The target is a putative PDDEXK endonuclease from Corynebacterium.

Target sequence: MPRNRRSAKQAGTRFERTTADYMRDVTGQPVDRLVKTGAKDRGDVGPFRNAQGDLVAVECKDTSRLELSQWIGEAHAEAVNYGAVTGIVVHKRKGFTAPGKQWVTMTLDDLLTIMGVRND

Starting nanobody, numbered sequentially rather than by an antibody scheme: QVQLVESGGGLVQAGGSLRLSCVVSGSISSVYFLGWYRQAPGKQRELVAAIIDGDNIYYVDSVKGRFTISKDNAKKTVYLQMNSLKPEDTADYFCNLASTYNLRDNVWGQGTQVTVSS

Predicted structure:
Amino acid sequence: MPRNRRSAKQAGTRFERTTADYMRDVTGQPVDRLVKTGAKDRGDVGPFRNAQGDLVAVECKDTSRLELSQWIGEAHAEAVNYGAVTGIVVHKRKGFTAPGKQWVTMTLDDLLTIMGVRND
Amino acid sequence: QVQLVESGGGLVQAGGSLRLSCVVSGSISSVYFLGWYRQAPGKQRELVAAIIDGDNIYYVDSVKGRFTISKDNAKKTVYLQMNSLKPEDTADYFCNLASTYNLRDNVWGQGTQVTVSS
């Protein structure tokens, strides 16, 4: 298998696939890789809904360098475009292959909004 | 209720500059998300730039170093300064505002057309 741009792109696609498959299997929701028509503008996998039935945008990042502020900005902007309540970032955890062991980054406000527990 | 009105679009030659404005009117208690999006024919609407939670600024890679998002709270206006324009920047440009962390509750403007000729 080539170890160039094609190999890096295939790794990111596999990460999206394994994430989507796991989320589908665990949640029973029809989560899949989202169809791309240019730039990423709805997140990488979906649809995914919280317990209240609200859409949550899901970005996937399979890179070694952490860029949390940029990733969260992207996820939020995609949530706006998607009609989701907010967005989260599922990203590669070094040394772990199991999808349930990967990191998820969000802000505290994101967590409270997704959980449907805000009272403000 | 909140309304957004974009202006400043037009026809410009490649390499040129434009400044888009988005005027926010109506009653608003807070501002969490301010964004510029664009939609080219046959494509989905994509993010261009955003200001999140006051000071966290994000740009899509294709515009970094060329576009600058800013705001003037006194004028309730969001700007997009677009320099070194390319034909690929041709699109309808829309601003968006969300007043809370519930981003589903947001408002779109009606858009302003930018056409960049070669």
């Amino acid at each position: 298998m080539p170890r160039n741009r094609r190999s890096a792109k295939q790794a990111g696609t596999r990460f999206e696939r394994t994430t989507a498959d796991y989320m589908r299997d665990v949640t029973g929701q029809p989560v899949d890789r989202l169809v791309k028509t240019g730039a990423k503008d709805r997140g990488d996998v979906g649809p995914f809904r919280n317990a209240q039935g609200d859409l949550v945008a899901v970005e996937c990042k399979d890179t070694s360098r952490l860029e949390l502020s940029q990733w969260i900005g992207e996820a939020h902007a995609e949530a706006v475009n998607y009609g989701a309540v907010t967005g989260i970032v599922v990203h590669k955890r070094k040394g772990f292959t199991a999808p349930g062991k990967q990191w998820v980054t969000m802000t505290l406000d994101d967590l409270l909004t997704i959980m449907g527990v805000r009272n403000d | 209720q909140v309304q957004l009105v974009e202006s400043g679009g037009g026809l410009v030659q490649a390499g040129g500059s434009l400044r888009l404005s988005c005027v926010v009117s109506g009653s608003i208690s807070s501002v969490y998300f301010l964004g510029w999006y664009r939609q080219a024919p046959g494509k989905q609407r994509e993010l261009v730039a955003a200001i999140i939670d006051g000071d966290n600024i994000y740009y899509v890679d294709s515009v970094k170093g060329r576009f600058t998002i800013s705001k003037d709270n006194a004028k309730k206006t969001v700007y997009l300064q677009m320099n070194s324009l390319k034909p690929e920047d041709t699109a309808d440009y829309f601003c968006n505002l969300a007043s809370t962390y519930n981003l589903r509750d947001n408002v779109w403007g009606q858009g302003t057309q930018v056409t960049v000729s070669s």

All structures and binding effects here are computed predictions, not measurements.

## Mutant 1: positions 33, 56 and 96

The binder takes three replacements: Phe33 to Tyr in CDR1, Asn56 to Gln in CDR2 and Asn96 to Gln in CDR3. Phe33 rests on the target's helical Ala77 and Val80, Asn96 also meets Val80, and Asn56 grazes Ser69. Predicted affinity is greatly decreased relative to the starting design, which remains the running best. No reliable pose emerges. Each side chain grows, so crowding is possible, but no single replacement can be blamed.

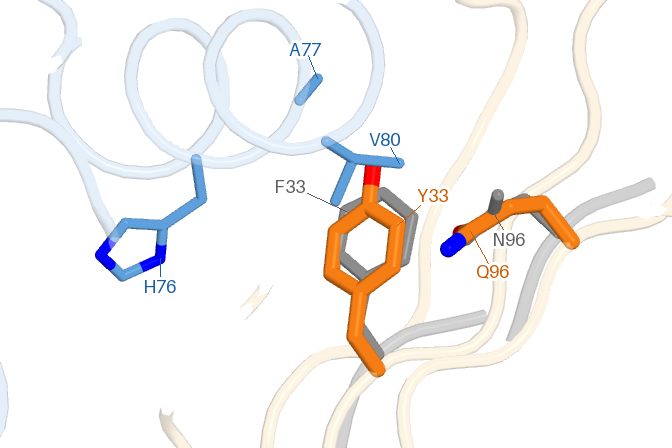
Phe33 to Tyr and Asn96 to Gln near target His76, Ala77 and Val80, with old side chains gray, new ones orange and target residues blue. In every panel, a dashed line is a polar contact in that particular model; the text counts only contacts that most of the models share.

## Mutant 2: position 104

Arg104 to Lys changes a CDR3 residue that forms a salt bridge with target Asp54, lies against Gly83 and Val85, and hydrogen-bonds backbone to backbone with Ala84. As a result, predicted affinity is neither gained nor lost to any clear degree, and the running best keeps Arg. Lys preserves all but the Gly83 contact, suggesting that either positive side chain serves here.

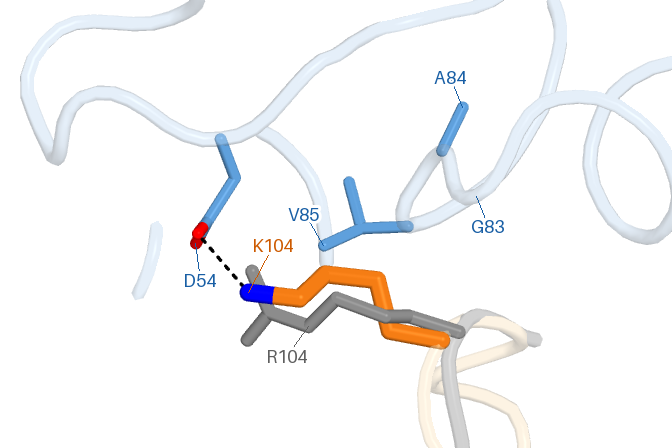
Arg104 to Lys, with target Asp54, Gly83, Ala84 and Val85.

## Mutant 3: position 32

Tyr32 to Gly removes a CDR1 ring that only brushes target His76. Relative to the running best, this is predicted to strongly disfavor complex formation, and Tyr stays. The mutant cannot be placed reliably. So light a contact hardly explains the loss, although glycine may loosen the loop.

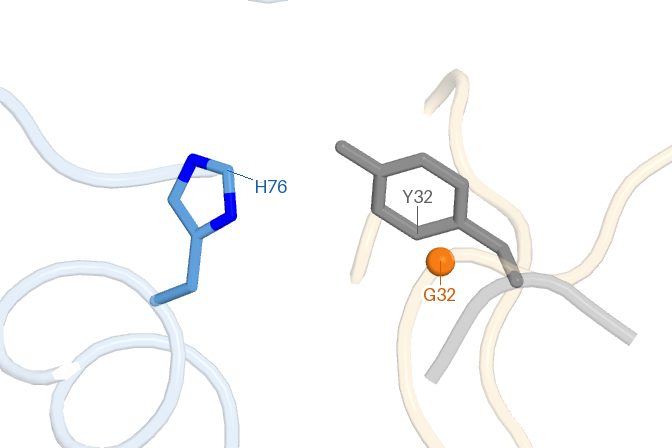
Tyr32 to Gly, with target His76.

## Mutant 4: position 96

Asn96 to Trp puts a large aromatic group where the binder's small amide meets target Val80. The model indicates impaired binding, so Asn is retained. There is no dependable pose to inspect, but the indole may be too bulky for this spot.

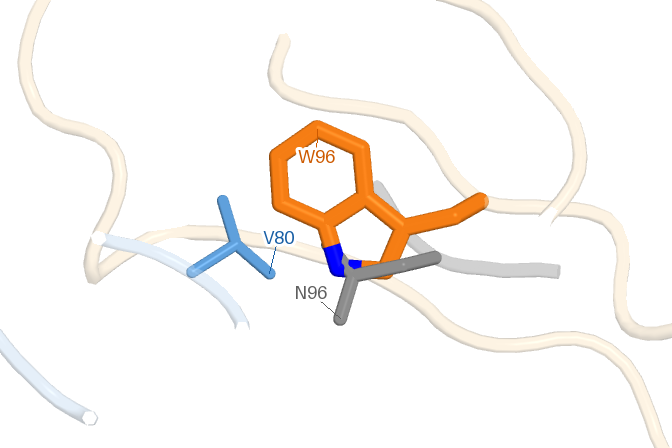
Asn96 to Trp, with target Val80.

## Mutant 5: position 103

Leu103 to Gly strips a CDR3 side chain from target His76 and Val80, at a residue whose backbone hydrogen-bonds to that of Val85. The modelled complex seems much more loosely bound, and Leu stays. No convincing pose is found. Glycine probably gives up nonpolar packing and makes the backbone pairing harder to hold.

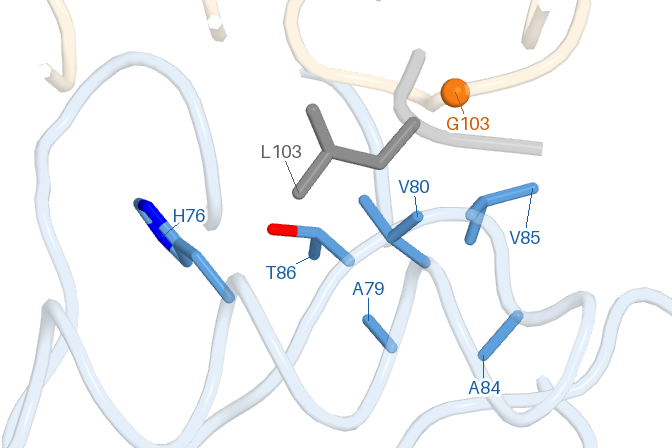
Leu103 to Gly, laid onto the earlier design's pose, with target His76, Val80 and Val85.

## Mutant 6: position 106

Asn106 to Leu makes a CDR3 residue at the fringe of target Val80 nonpolar. The binder's predicted affinity falls sharply, and the replacement is dropped. The pose is uncertain, and the slight original contact offers little explanation. Asn may help shape the loop.

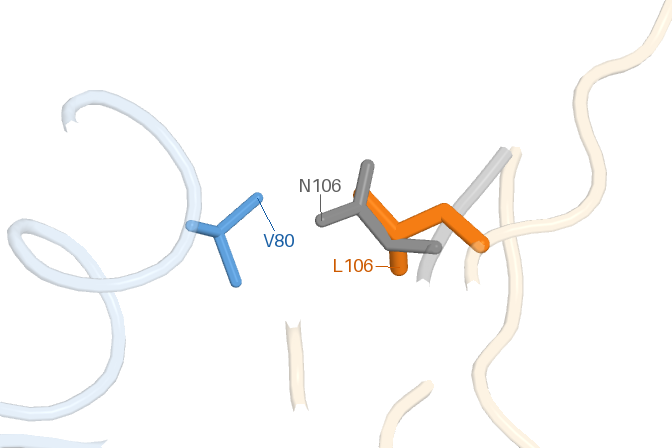
Asn106 to Leu, with target Val80.

## Mutant 7: positions 101, 104 and 106

This mutant combines Tyr101 to His, Arg104 to Leu and Asn106 to Tyr in CDR3. Tyr101 lies against target Asp109 and Arg118 and hydrogen-bonds to Arg118 and Asp120, while Arg104 pairs with Asp54 and Asn106 grazes Val80. Computed affinity is far below that of the running best, and none is kept. No trustworthy pose results. Leu cannot form the salt bridge and His has less reach than Tyr, but the effects cannot be separated.

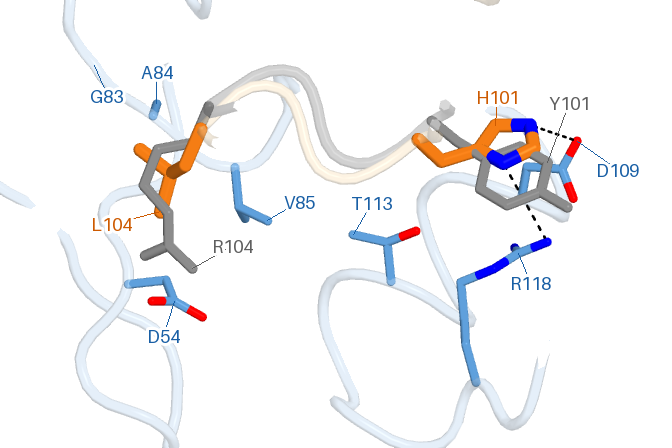
Tyr101 to His and Arg104 to Leu, with target Asp54, Val85, Asp109 and Arg118.

## Mutant 8: position 52

Ile52 to Leu moves the branch point of a CDR2 side chain resting on Gly73 in the target's helix. As a result, predicted affinity is gained, and this becomes the running best. Leu keeps Gly73 and also reaches His76. Its shape probably fits better over the flat surface that glycine leaves on the helix.

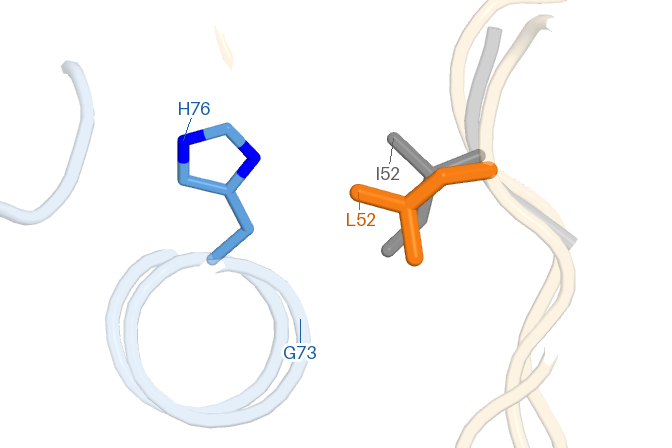
Ile52 to Leu, with target Gly73 and His76.

## Mutant 9: positions 33, 34 and 52

The replacements are Phe33 to Tyr, Leu34 to Met and Leu52 to Ile. Phe33 covers target Ala77 and Val80, Leu52 meets Gly73 and His76, and Leu34 has no stable target contact. Together they are predicted to strongly disfavor complex formation, so the running best stands. Tyr keeps Phe's partners, Met34 stays off the target, and Ile only skims Gly73 and His76. Undoing the previous gain probably contributes, but the shares are unknown.

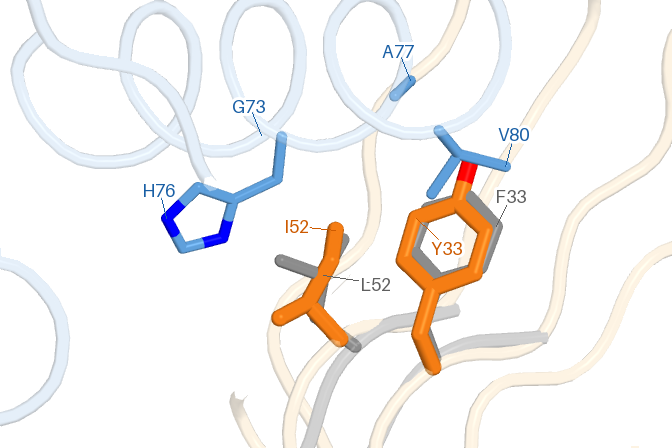
Phe33 to Tyr and Leu52 to Ile, with target Gly73, His76, Ala77 and Val80.

## Mutant 10: position 33

Phe33 to Met exchanges the ring on target Ala77 and Val80 for a flexible, nonpolar chain. The model indicates improved binding, and Met joins the running best. It holds both contacts and adds His76, probably by following the helix more closely than a rigid ring can. Its binder neighbors adjust: Leu52 leaves His76, Asn96 and Leu103 ease off Val80, Asn106 settles onto Val80, and Arg104 packs against Ala84.

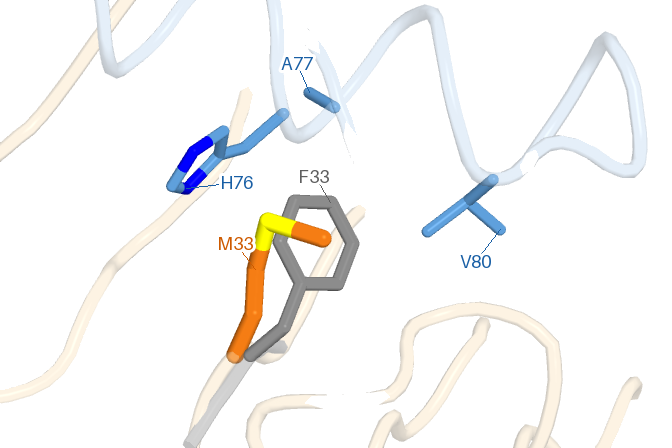
Phe33 to Met, with target His76, Ala77 and Val80.

## Mutant 11: positions 53, 56 and 104

Asp53 to Glu and Asn56 to Ile in CDR2 accompany Arg104 to Lys. Asp53 has no lasting target contact, Asn56 grazes Ser69, and Arg104 engages Asp54, Ala84 and Val85. The modelled complex seems more tightly bound, and all three enter the running best. Ile56 now sits against Ser69, Lys keeps Arg's partners, Glu53 stays clear of the target, and Asn106 eases off Val80. Since Lys alone was neutral earlier, the added packing at position 56 is a plausible cause, though no mutant isolates it.

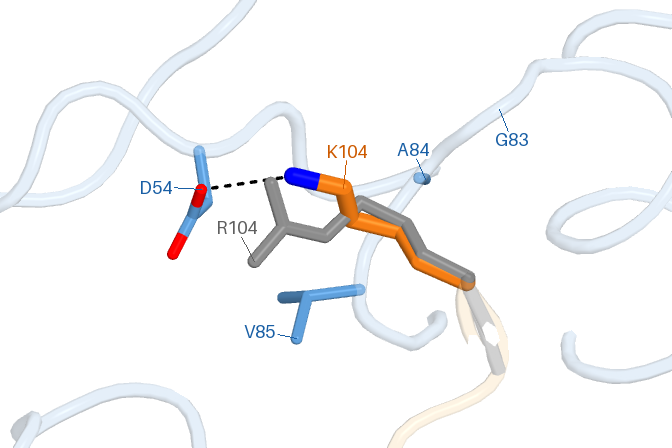
Arg104 to Lys, with target Asp54, Ala84 and Val85.

## Mutant 12: positions 33, 52 and 104

Met33 to Tyr, Leu52 to Ile and Lys104 to Arg alter the binder's contacts with target His76, Ala77 and Val80, with Gly73, and with the Asp54 site, respectively. Predicted affinity falls steeply, and the running best is unchanged. Arg keeps the salt bridge, but Tyr33 misses His76 and Ile52 trades Gly73 for His76. The binder's Tyr32, hydrogen-bonded to His76 in the running best, loses that hold, and its Glu53 approaches the like-charged target Asp109. This suggests a poorer seat on the helix, without singling out one replacement.

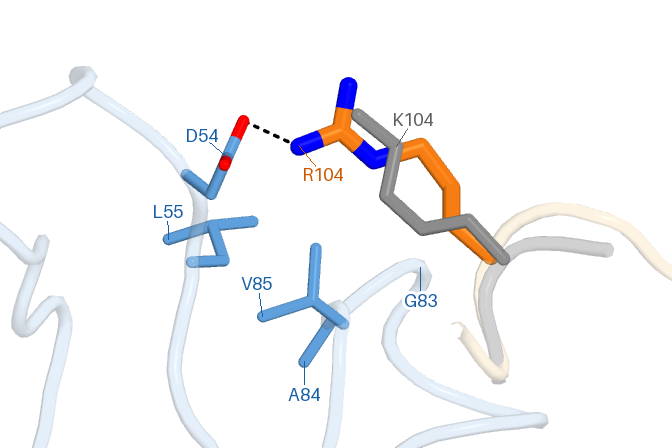
Lys104 to Arg, with target Asp54, Ala84 and Val85.

## Mutant 13: position 33

Met33 to Gly removes the side chain spanning target His76, Ala77 and Val80. Predicted affinity is greatly decreased relative to the running best, so Met stays. Gly makes no lasting contact, while binder residues Tyr32 and Leu47 lose packing against His76 and Glu78, respectively. The helix apparently needs this space filled.

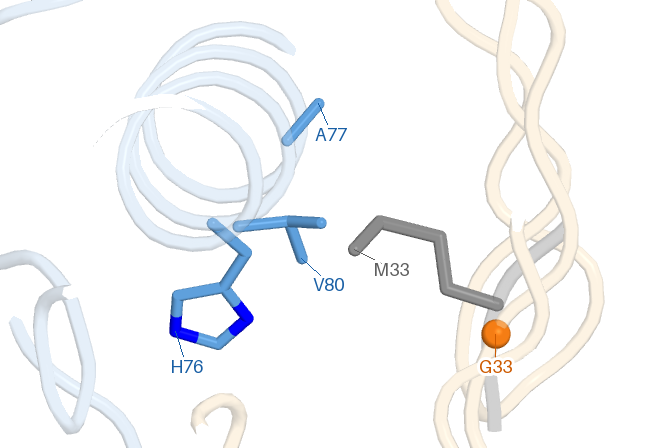
Met33 to Gly, with target His76, Ala77 and Val80.

## Mutant 14: position 33

Met33 to Phe restores the original ring in place of the chain on target His76, Ala77 and Val80. As a result, much predicted affinity is lost, and Met is again retained. Phe misses His76, Tyr32 loses its hold on that residue, and Glu53 nears target Asp109. These shifts echo mutant 12 and now follow from one replacement, supporting the inference that a ring here seats the binder less well.

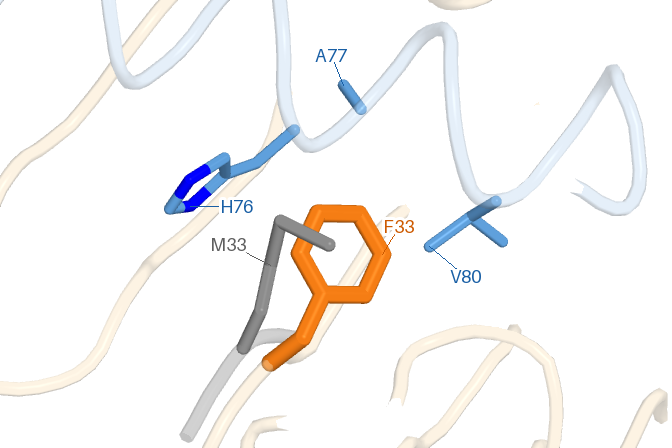
Met33 to Phe, with target His76, Ala77 and Val80.

## Mutant 15: position 103

Leu103 to Arg introduces charge where the binder now nestles against target His76, Val85 and Thr86 and pairs with the Val85 backbone. The replacement is predicted to strongly disfavor complex formation and is dropped. No reliable pose is obtained. Taken with the glycine result, this suggests a site suited to a medium-sized nonpolar side chain.

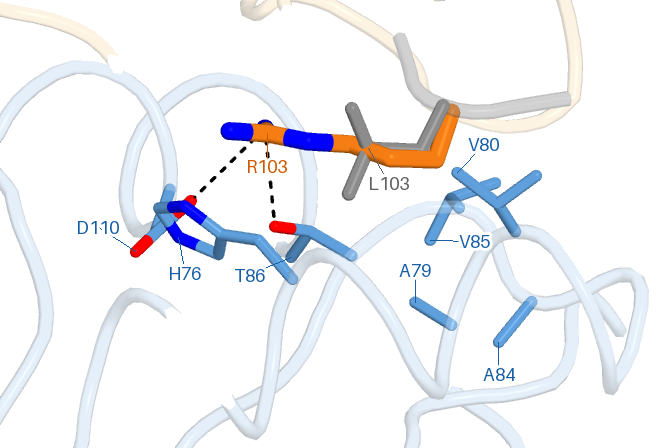
Leu103 to Arg, with target His76, Val80, Val85 and Thr86.

## Mutant 16: position 106

Asn106 to Gly removes an amide that just reaches target Val80. The model indicates impaired binding, and Asn stays. Gly has no steady contact. Despite some contacts gained elsewhere, the binder's Tyr101 loses its hydrogen bond to Asp120 and Lys104 shifts from Ala84 toward Gly83. As with Leu here, an effect on CDR3 shape is plausible.

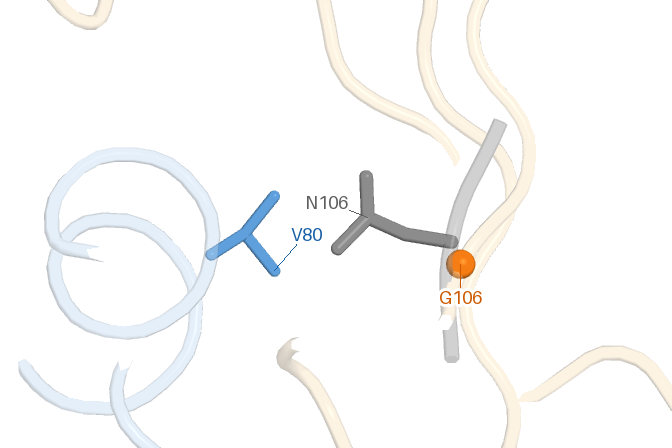
Asn106 to Gly, with target Val80.

## Mutant 17: position 96

Asn96 to Leu places a nonpolar side chain where the binder now only grazes target Val80. The modelled complex seems far more loosely bound, so Asn is kept. Leu does pack against Val80, but the binder's Tyr58 loses its hydrogen bond to Glu74 and Leu47 leaves Glu78. As with Trp, extra nonpolar bulk may disturb the wider fit.

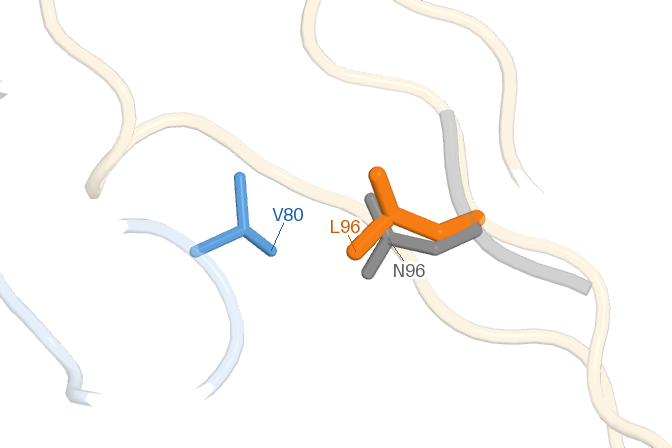
Asn96 to Leu, with target Val80.

## Mutant 18: positions 50, 52 and 57

Ala50 to Gly, Leu52 to Gly and Ile57 to Pro all lie in CDR2. Ala50 brushes target Ala77, Leu52 covers Gly73, and the Ile57 backbone hydrogen-bonds to Gln70. Predicted affinity falls, and none is carried forward. Neither glycine holds a contact, Tyr32 releases His76, and Pro, which lacks a backbone NH, only skims Gln70. Lost packing and the lost hydrogen bond may both contribute.

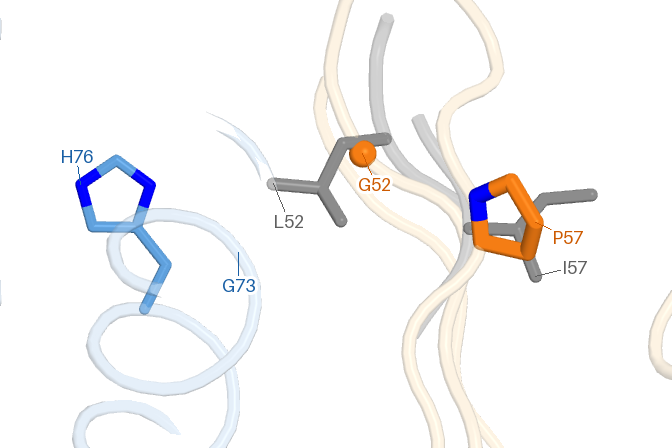
Leu52 to Gly and Ile57 to Pro, with target Gly73 and His76.

## The overall best

Mutant 11 is the overall best, predicted to bind far better than the starting design. It carries Phe33 to Met, Ile52 to Leu, Asp53 to Glu, Asn56 to Ile and Arg104 to Lys.

Final sequence: QVQLVESGGGLVQAGGSLRLSCVVSGSISSVYMLGWYRQAPGKQRELVAAILEGDIIYYVDSVKGRFTISKDNAKKTVYLQMNSLKPEDTADYFCNLASTYNLKDNVWGQGTQVTVSS

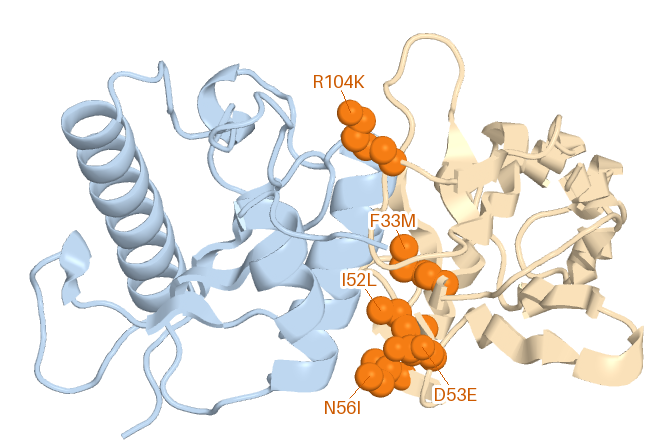
The whole final complex, with the target pale blue, the binder pale orange and side chains that differ from the start as orange spheres.

## What the target wants

The predictions favor close nonpolar packing along the target helix from Ser69 to Asn81. On the binder, that means flexible Met33 over His76, Ala77 and Val80, Leu52 over Gly73, and possibly Ile56 against Ser69. Tyr32, the Ile57 backbone and Tyr58 add hydrogen bonds to His76, Gln70 and Glu74, respectively. Framework residues Tyr37, Arg45, Leu47 and Trp108 also grip this helix, though no mutant tests them.

At the neighboring target loops, the predictions favor nonpolar Leu103 against Val85 and Thr86, with its backbone pairing intact, and either Lys or Arg at binder position 104 opposite Asp54. Tyr101, never replaced alone, supplies hydrogen bonds to Arg118 and Asp120.

The changes to avoid in the binder, on these predictions, are a ring at position 33, glycine at 32, 33 or 103, and Arg at 103. Positions 96 and 106 are best left as Asn: both lie beside the target's nonpolar Val80, yet every replacement tried alone at either one lowers predicted affinity.